A nanobody against S-adenosylmethionine decarboxylase

The surface covered by this binder lies near the C-terminus of S-adenosylmethionine decarboxylase from Pseudomonadota, where a helix bearing both charged and hydrophobic side chains runs through a short loop into a strand. The binder is a nanobody of 124 residues with three binding loops, CDR1, CDR2 and CDR3.

Target sequence: MKNLAPEVFRQRLLIEGKYEIEVHVETVHQFFDALLSGLEANAAGDAIVNSSIGQGKPENQGIEAFIPLIESGVALYTWELSGFISLIIYTCKAFDENKALKIVEEFFQLSQMEFKSF

Starting binder: QVQLQESGGGLVQTGGSLRLSCKASGRTDDIFKMAWSRQAPGKQREFVASIGAVVGITYYSGSVKGRFTVSRDNAKETVYLQMNDLKPEDSAVYYCAARLRLRSGSPRDDYDYWGRGTQVTVSS

Folding the sequences together gives this model.
């Protein structure tokens, strides 16, 4: 993939995993609080956290969430029946990826975890 | 390297209490999760409780939930397991474990370091 703007710093971390806890809207709000505190990041606005009925398909039910950060954002999705979570941290400011991984694994009690920086 | 040393085991009557300690030494600032597991004679080792190093989220097996409490003293690099309302089926060697590295595809119970264990015996 060509770097079309080498002078623009970007750091991106995709994290996916299987969870066994119950995840509700408040769980995701609490997660965003823990993540921002741990990464010493600041919200740029309110988090959007919605339960989705998956267009009537139970396999697609879950949470769709986003929190804007100063020069950053975090998108998060869950699939309730699969116990699957996928989130991406996209920043224009460096953050500690190992710490982010620890927070996600710890908060959701992941039984399996995959991740990639790109 | 990390070394883990359990203490606090012993003999106790049914309904009694014990507090186990696990002191970590060495390269401890890389620890992101610590856990307690136990193994009774003739049985497989089973998960008991865990505590995260960053947020401090705790998790318990169903068999101990409500009776056991895991906690951490960061200043002393020590994790505790408070065991209340002990039952004969809680008798086992209790092991402390620490996980340092996050690897893609690693299972939840993939711990890097283990202690030597401390015996807990609950009599009738």
């Amino acid at each position: 993939m060509k770097n079309l703007a080498p002078e623009v710093f970007r750091q991106r971390l995709l994290i996916e995993g299987k969870y066994e806890i119950e995840v509700h809207v408040e769980t995701v709000h609490q997660f965003f609080d823990a993540l921002l505190s741990g990464l010493e990041a600041n919200a740029a606005g309110d988090a959007i956290v919605n339960s989705s009925i998956g267009q009537g398909k139970p396999e697609n039910q879950g949470i769709e969430a986003f929190i804007p950060l100063i020069e950053s954002g975090v998108a998060l999705y869950t699939w309730e029946l699969s116990g699957f979570i996928s989130l991406i941290i996209y920043t224009c400011k460096a953050f500690d990826e190992n710490k982010a991984l620890k927070i996600v694994e710890e908060f959701f009690q992941l039984s399996q975890m995959e991740f990639k920086s790109f | 390297q990390v070394q883990l040393q359990e203490s606090g085991g012993g003999l106790v009557q049914t309904g009694g209490s014990l507090r186990l300690s696990c002191k970590a030494s060495g390269r401890t600032d890389d620890i992101f999760k610590m856990a307690w597991s136990r193994q009774a004679p003739g049985k497989q080792r089973e998960f008991v409780a865990s505590i995260g190093a960053v947020v401090g989220i705790t998790y318990y097996s169903g068999s101990v939930k409500g009776r056991f409490t895991v906690s951490r003293d960061n200043a002393k690099e020590t994790v505790y397991l408070q065991m209340n309302d002990l039952k004969p089926e809680d008798s086992a060697v209790y092991y402390c474990a620490a996980r340092l590295r996050l690897r893609s595809g690693s299972p939840r119970d993939d711990y890097d370091y283990w202690g030597r264990g401390t015996q807990v015996t609950v009599s009738s």

Residues are numbered sequentially along each chain, not by an antibody scheme. All structures and effects on binding are computed rather than measured, and they may be mistaken.

1. Proline 107 to lysine in the binder's CDR3 likely gives a better binder than the starting design. The proline only grazes target Ser111, and the lysine does little more with Ser111 and Gln112. Next door, however, binder Ser106 gains a main-chain hydrogen bond with the backbone of target Met113. Removing the rigid proline may let the loop settle against the strand. The mutation is kept.

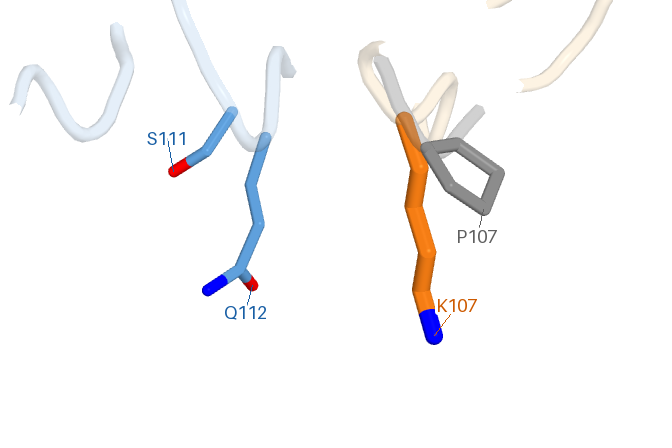
Proline 107 to lysine beside target Ser111 and Gln112, with the old side chain gray, the new one orange and target residues blue. Each close-up shows one of several predicted models, with close polar atoms joined by dashes; the text follows the consensus of the predictions, so the two can differ.

2. The binder next carries phenylalanine 32 to serine in CDR1 and glycine 52 to valine in CDR2, and is predicted to outperform the best design so far. Position 32 gives up its packing on target Lys102 and only brushes Glu105 and Glu106, while binder Val52 and Val54 now rest against Glu106. Binder Lys33 trades a salt bridge with target Glu105 for a hydrogen bond to Gln109, binder Arg101 meets target Lys102, and the backbones of binder Gly56 and Ile57 release Glu106. The new packing on the helix may outweigh the lost contacts, though neither mutation can be credited alone. Both are kept.

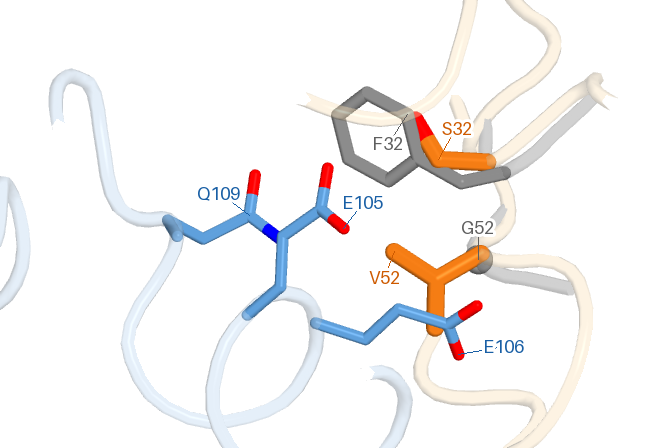
Phenylalanine 32 to serine and glycine 52 to valine, with the old binder laid onto the new pose, near target Glu105, Glu106 and Gln109.

3. Arginine 101 to tyrosine in CDR3: predicted binding improves over the best design so far. The arginine forms salt bridges with target Glu105 and Glu106, but holds its positive charge close to that of Lys102. The tyrosine lies against all three and hydrogen bonds to Glu106, and binder Gly105 gains a backbone pairing with target Met113. A neutral ring with a polar tip seems to suit this patch of mixed charge, since it can cover the side chains without repelling any. Tyr101 is carried forward.

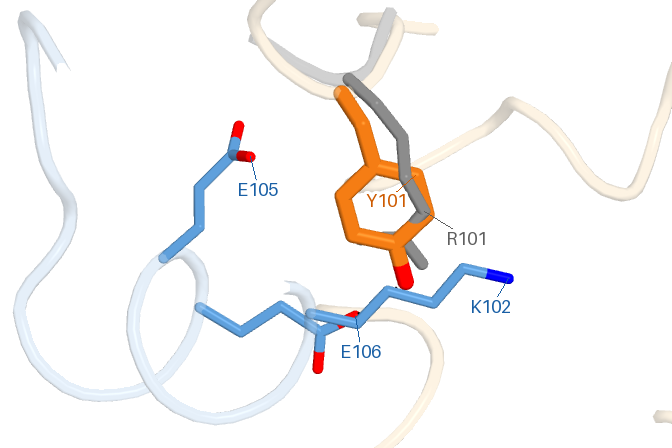
Arginine 101 to tyrosine beside target Lys102, Glu105 and Glu106.

4. Should alanine 53 to leucine in CDR2 and tyrosine 101 to arginine in CDR3 be adopted, the target is expected to be held more weakly. Position 53 bonds to target Glu106 through its backbone with either side chain. The arginine makes a salt bridge with Glu106, but gives up the ring's packing on both glutamates and again puts like charge near target Lys102. Given step 3, the arginine is the likelier cause, although the leucine is not tested alone. Neither is kept.

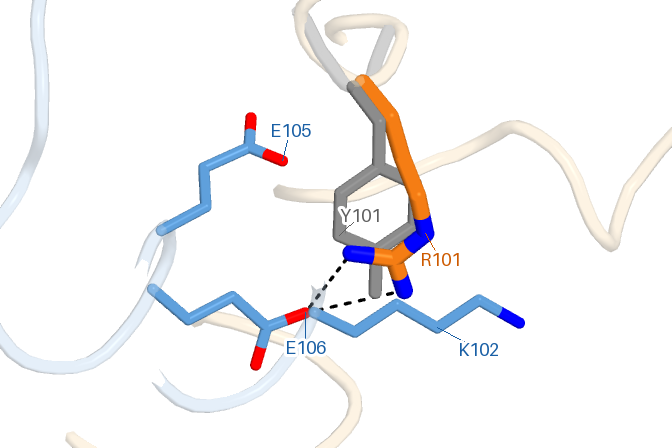
Tyrosine 101 to arginine beside target Lys102, Glu105 and Glu106.

5. Valine 54 to arginine in CDR2 is expected to lower affinity for the target. The valine sits against target Lys102 and Glu106. The arginine keeps these contacts and reaches target Lys99, which places its positive charge near two lysines. Backbone hydrogen bonds from binder Ala53 to target Glu106 and from binder Gly105 to target Glu114 also disappear. Repulsion plausibly outweighs the added contact, and the valine stays.

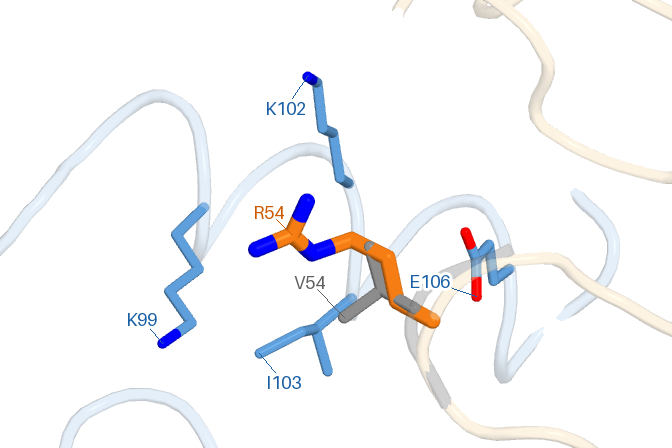
Valine 54 to arginine among target Lys99, Lys102, Ile103 and Glu106.

6. Valine 54 to tryptophan likely makes a far poorer binder than the best design so far. The backbone hydrogen bond to target Glu106 survives, but the indole leans on Lys99 and abandons the valine's contacts with Lys102 and Glu106. A charged and a neutral replacement have now both fared worse, which suggests that this position needs a compact side chain. The mutation is dropped.

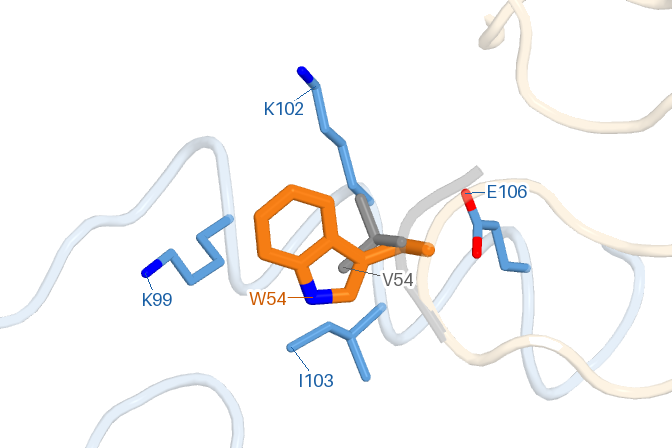
Valine 54 to tryptophan among target Lys99, Lys102, Ile103 and Glu106.

7. With methionine 34 to valine in CDR1 and alanine 53 to serine in CDR2, the binder is predicted to surpass the best design so far. Neither residue at position 34 has lasting contact with the target, and Ser53 makes the same backbone hydrogen bond to target Glu106 as the alanine. The contacts do not explain the gain; an effect on loop shape is possible, from either mutation or both. Both are carried forward.

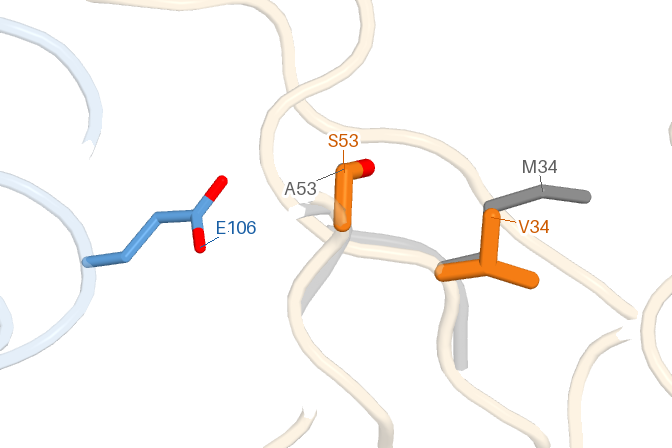
Alanine 53 to serine and methionine 34 to valine, with target Glu106.

8. Serine 32 to aspartate in CDR1 and serine 104 to lysine in CDR3: modelled binding deteriorates sharply against the best design so far. Beforehand, Ser32 lies at the fringe of target Glu105 and Glu106, while Ser104 hydrogen bonds to target Glu114 and touches Phe115. The variant cannot be placed reliably on the target, so its contacts are unknown. The aspartate may be repelled by the helix glutamates, or the lysine may fit poorly at the strand. Both serines remain.

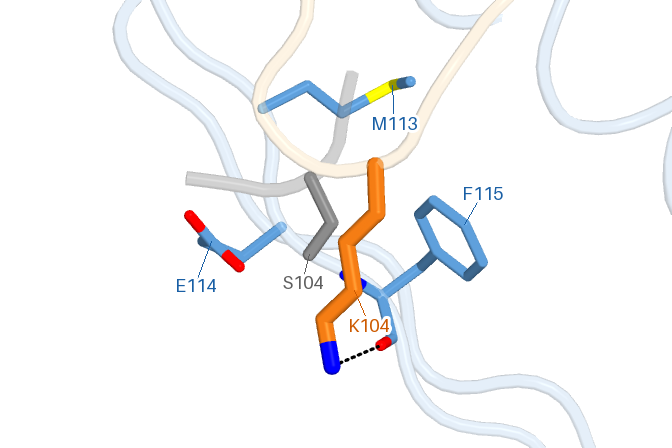
Serine 104 to lysine beside target Met113, Glu114 and Phe115.

9. If serine 32 to phenylalanine in CDR1 and arginine 99 to histidine in CDR3 are adopted, the predicted hold on the target weakens. The phenylalanine presses on target Glu105 and Glu106, while the histidine loses the arginine's faint contact with Gln109. Binder Ser104 gains a hydrogen bond to the backbone of target Phe115, but binder Gly105 loses its bond to Glu114. These mixed changes point to no single cause, and show that added packing does not guarantee a gain. Neither mutation is kept.

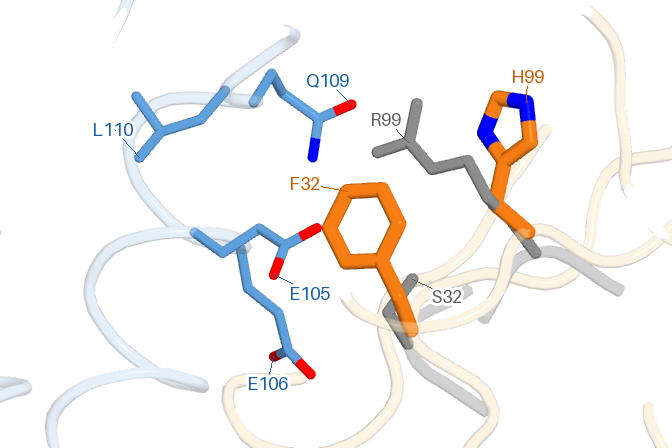
Serine 32 to phenylalanine and arginine 99 to histidine, with target Glu105, Glu106, Gln109 and Leu110.

10. Lysine 33 to asparagine in CDR1 is expected to reduce affinity. The lysine hydrogen bonds to Gln109 in the target's connecting loop, whereas the asparagine scarcely reaches it. An amide can also donate a hydrogen bond, so the difficulty is probably its shorter length. Lys33 stays.

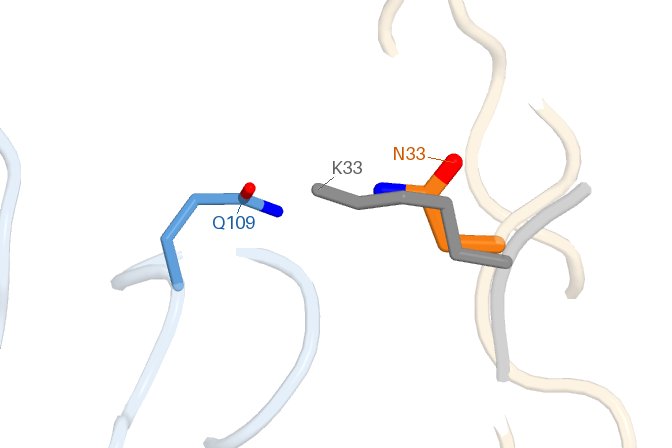
Lysine 33 to asparagine beside target Gln109.

11. Serine 32 to isoleucine in CDR1, with leucine 102 to valine in CDR3, likely yields a much poorer binder than the best design so far. Ser32 has little contact to lose, but Leu102 spans helix, loop and strand, touching target Glu105, Leu110, Ser111, Gln112 and Met113 and bonding to Glu105 through its backbone. No dependable pose emerges for the variant. The shorter valine may fail to fill this space, though the isoleucine could also contribute. Both are discarded.

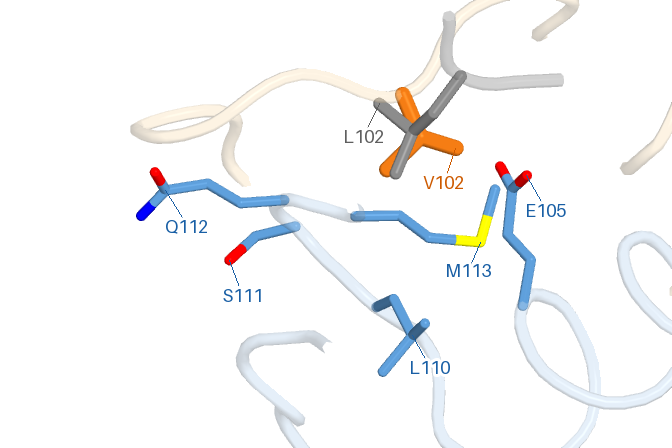
Leucine 102 to valine, with the variant laid onto the earlier design's pose, among target Glu105, Leu110, Ser111, Gln112 and Met113.

12. Carrying valine 55 to phenylalanine in CDR2 and arginine 103 to lysine in CDR3, the binder is predicted to fall far short of the best design so far. The phenylalanine keeps hold of target Glu106 but exchanges Ile103 for Ala34 and Phe107, while position 103 of the binder remains marginal. Binder Val54 and Ile57 lose their packing on target Lys102 and Phe107, respectively. Binder Tyr59 replaces Lys33 in bonding to target Gln109, and binder Ser104 gains a bond to the Phe115 backbone. The ring may push CDR2 out of position, but its effect is not isolated. Neither mutation is kept.

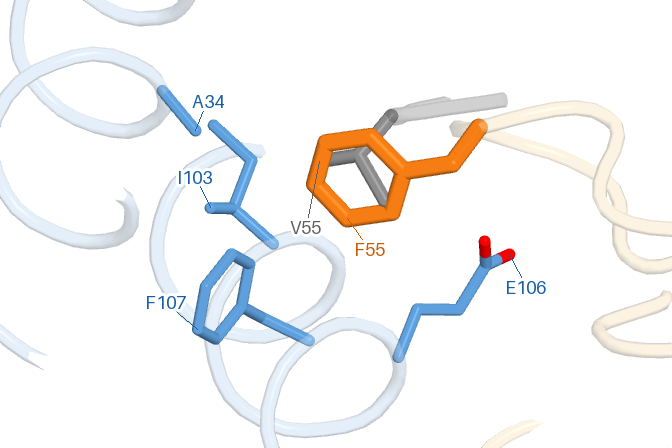
Valine 55 to phenylalanine among target Ala34, Ile103, Glu106 and Phe107.

13. Serine 104 to glutamine in CDR3: computed binding holds about steady against the best design so far. The glutamine gives up the serine's hydrogen bond to target Glu114, lies along Glu114 and Phe115, and bonds to the Phe115 backbone. Binder Gly105 meanwhile loses its pairing with target Met113. Gains and losses appear to cancel, and the serine is retained.

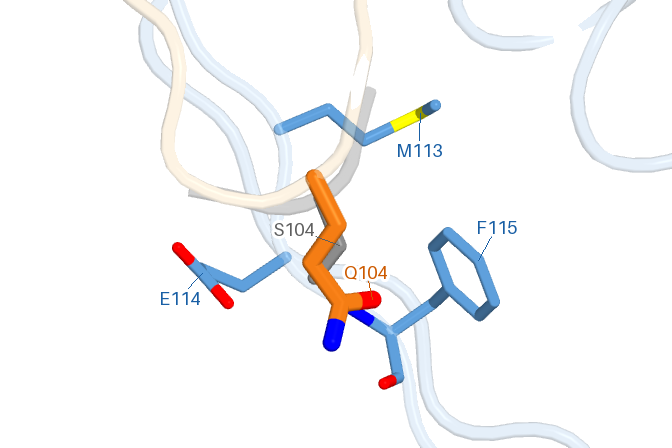
Serine 104 to glutamine beside target Met113, Glu114 and Phe115.

14. Should valine 55 to alanine be adopted in CDR2, the target is predicted to be held far more weakly. The backbone hydrogen bond to target Glu106 persists, but the packing against Ile103 and Glu106 is gone, and a new bond from binder Arg99 to the backbone of target Leu110 does not compensate. Both replacements tried here lose target Ile103, which suggests that this hydrophobic contact matters. Val55 stays.

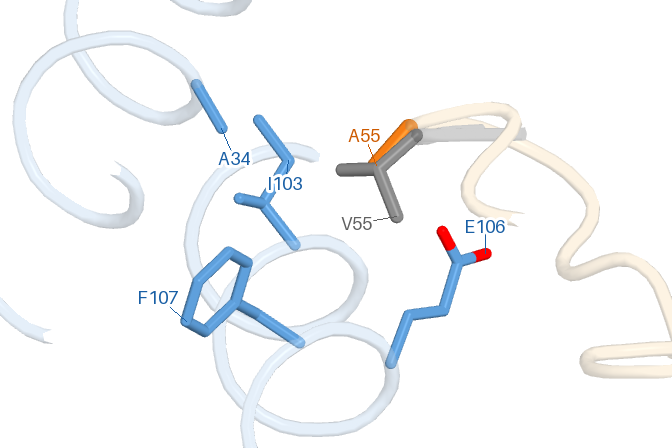
Valine 55 to alanine among target Ala34, Ile103, Glu106 and Phe107.

15. Tyrosine 101 to isoleucine and arginine 103 to leucine, both in CDR3, are expected to lower affinity greatly. The variant's position on the target is too uncertain to assign contacts. Binder Arg103 only skims target Met113, so the loss of the tyrosine's ring and its hydrogen bond to target Glu106 is the more obvious suspect, although the effects cannot be separated. Both mutations are dropped.

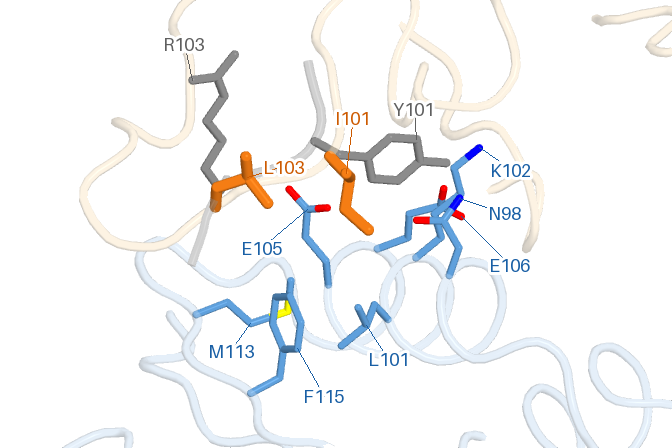
Tyrosine 101 to isoleucine and arginine 103 to leucine, with target residues including Lys102, Glu105, Glu106, Met113 and Phe115.

16. Tyrosine 101 to arginine, on its own, likely gives a poorer binder than the best design so far. Salt bridges to target Glu105 and Glu106 return, along with the like charge beside Lys102. Binder Ser104 loses contact with target Phe115, and binder Gly105 its pairing with Met113. As in step 3, the tyrosine goes with better contact along the strand, so it may also help to position CDR3. The tyrosine stays.

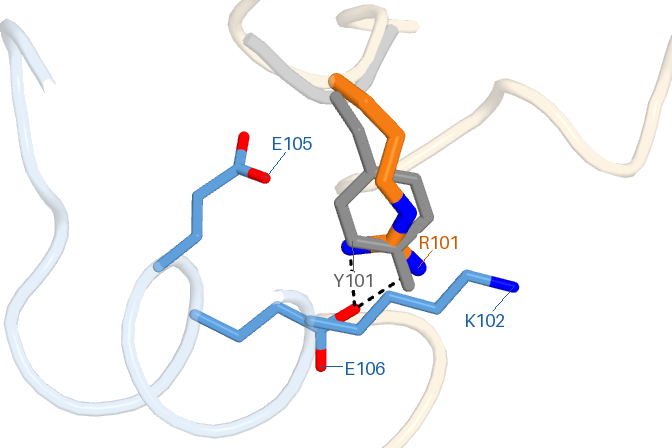
Tyrosine 101 to arginine with target Lys102, Glu105 and Glu106.

The best design overall is the one reached in step 7, which is predicted to bind far better than the start and has a confidently modelled interface. It carries Ser32, Val34, Val52, Ser53, Tyr101 and Lys107.

Final binder: QVQLQESGGGLVQTGGSLRLSCKASGRTDDISKVAWSRQAPGKQREFVASIVSVVGITYYSGSVKGRFTVSRDNAKETVYLQMNDLKPEDSAVYYCAARLYLRSGSKRDDYDYWGRGTQVTVSS

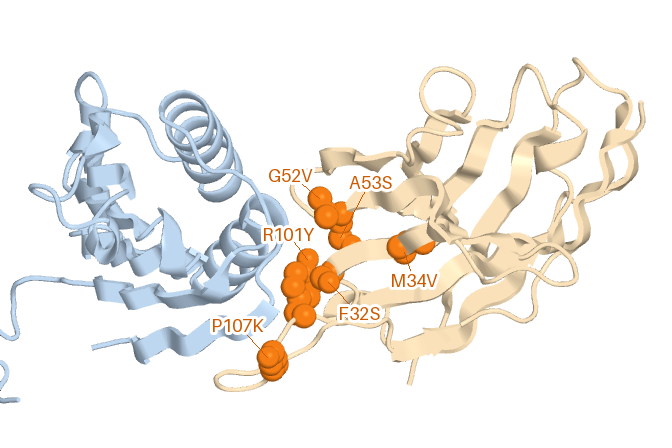
The whole final complex, with the target pale blue, the binder pale orange and the side chains that differ from the start as orange spheres.

On the helix, the predictions favor a compact CDR2 that surrounds target Glu106, with packing from Val52 and backbone hydrogen bonds from positions 53 to 55. Valine suits binder position 54, against target Lys102, and position 55, against Ile103, while binder Ile57 covers Phe107. Binder position 101 does best with a neutral aromatic side chain that can hydrogen bond, and position 33 with a donor long enough to reach target Gln109. Toward the strand, the favored design keeps binder Leu102 as a hydrophobic bridge, serine or glutamine at 104, and lysine in place of proline at 107, with binder Gly105 and Arg108 pairing with the backbone of target Met113 and Ser111.

The predictions disfavor positive charge near target Lys99 and Lys102, even when it brings salt bridges, as well as bulk at binder position 54 and shorter side chains at 33 or 55. A ring at 55, a smaller residue at 102 and charges at 32 or 104 also deserve caution, though each is seen only alongside another mutation.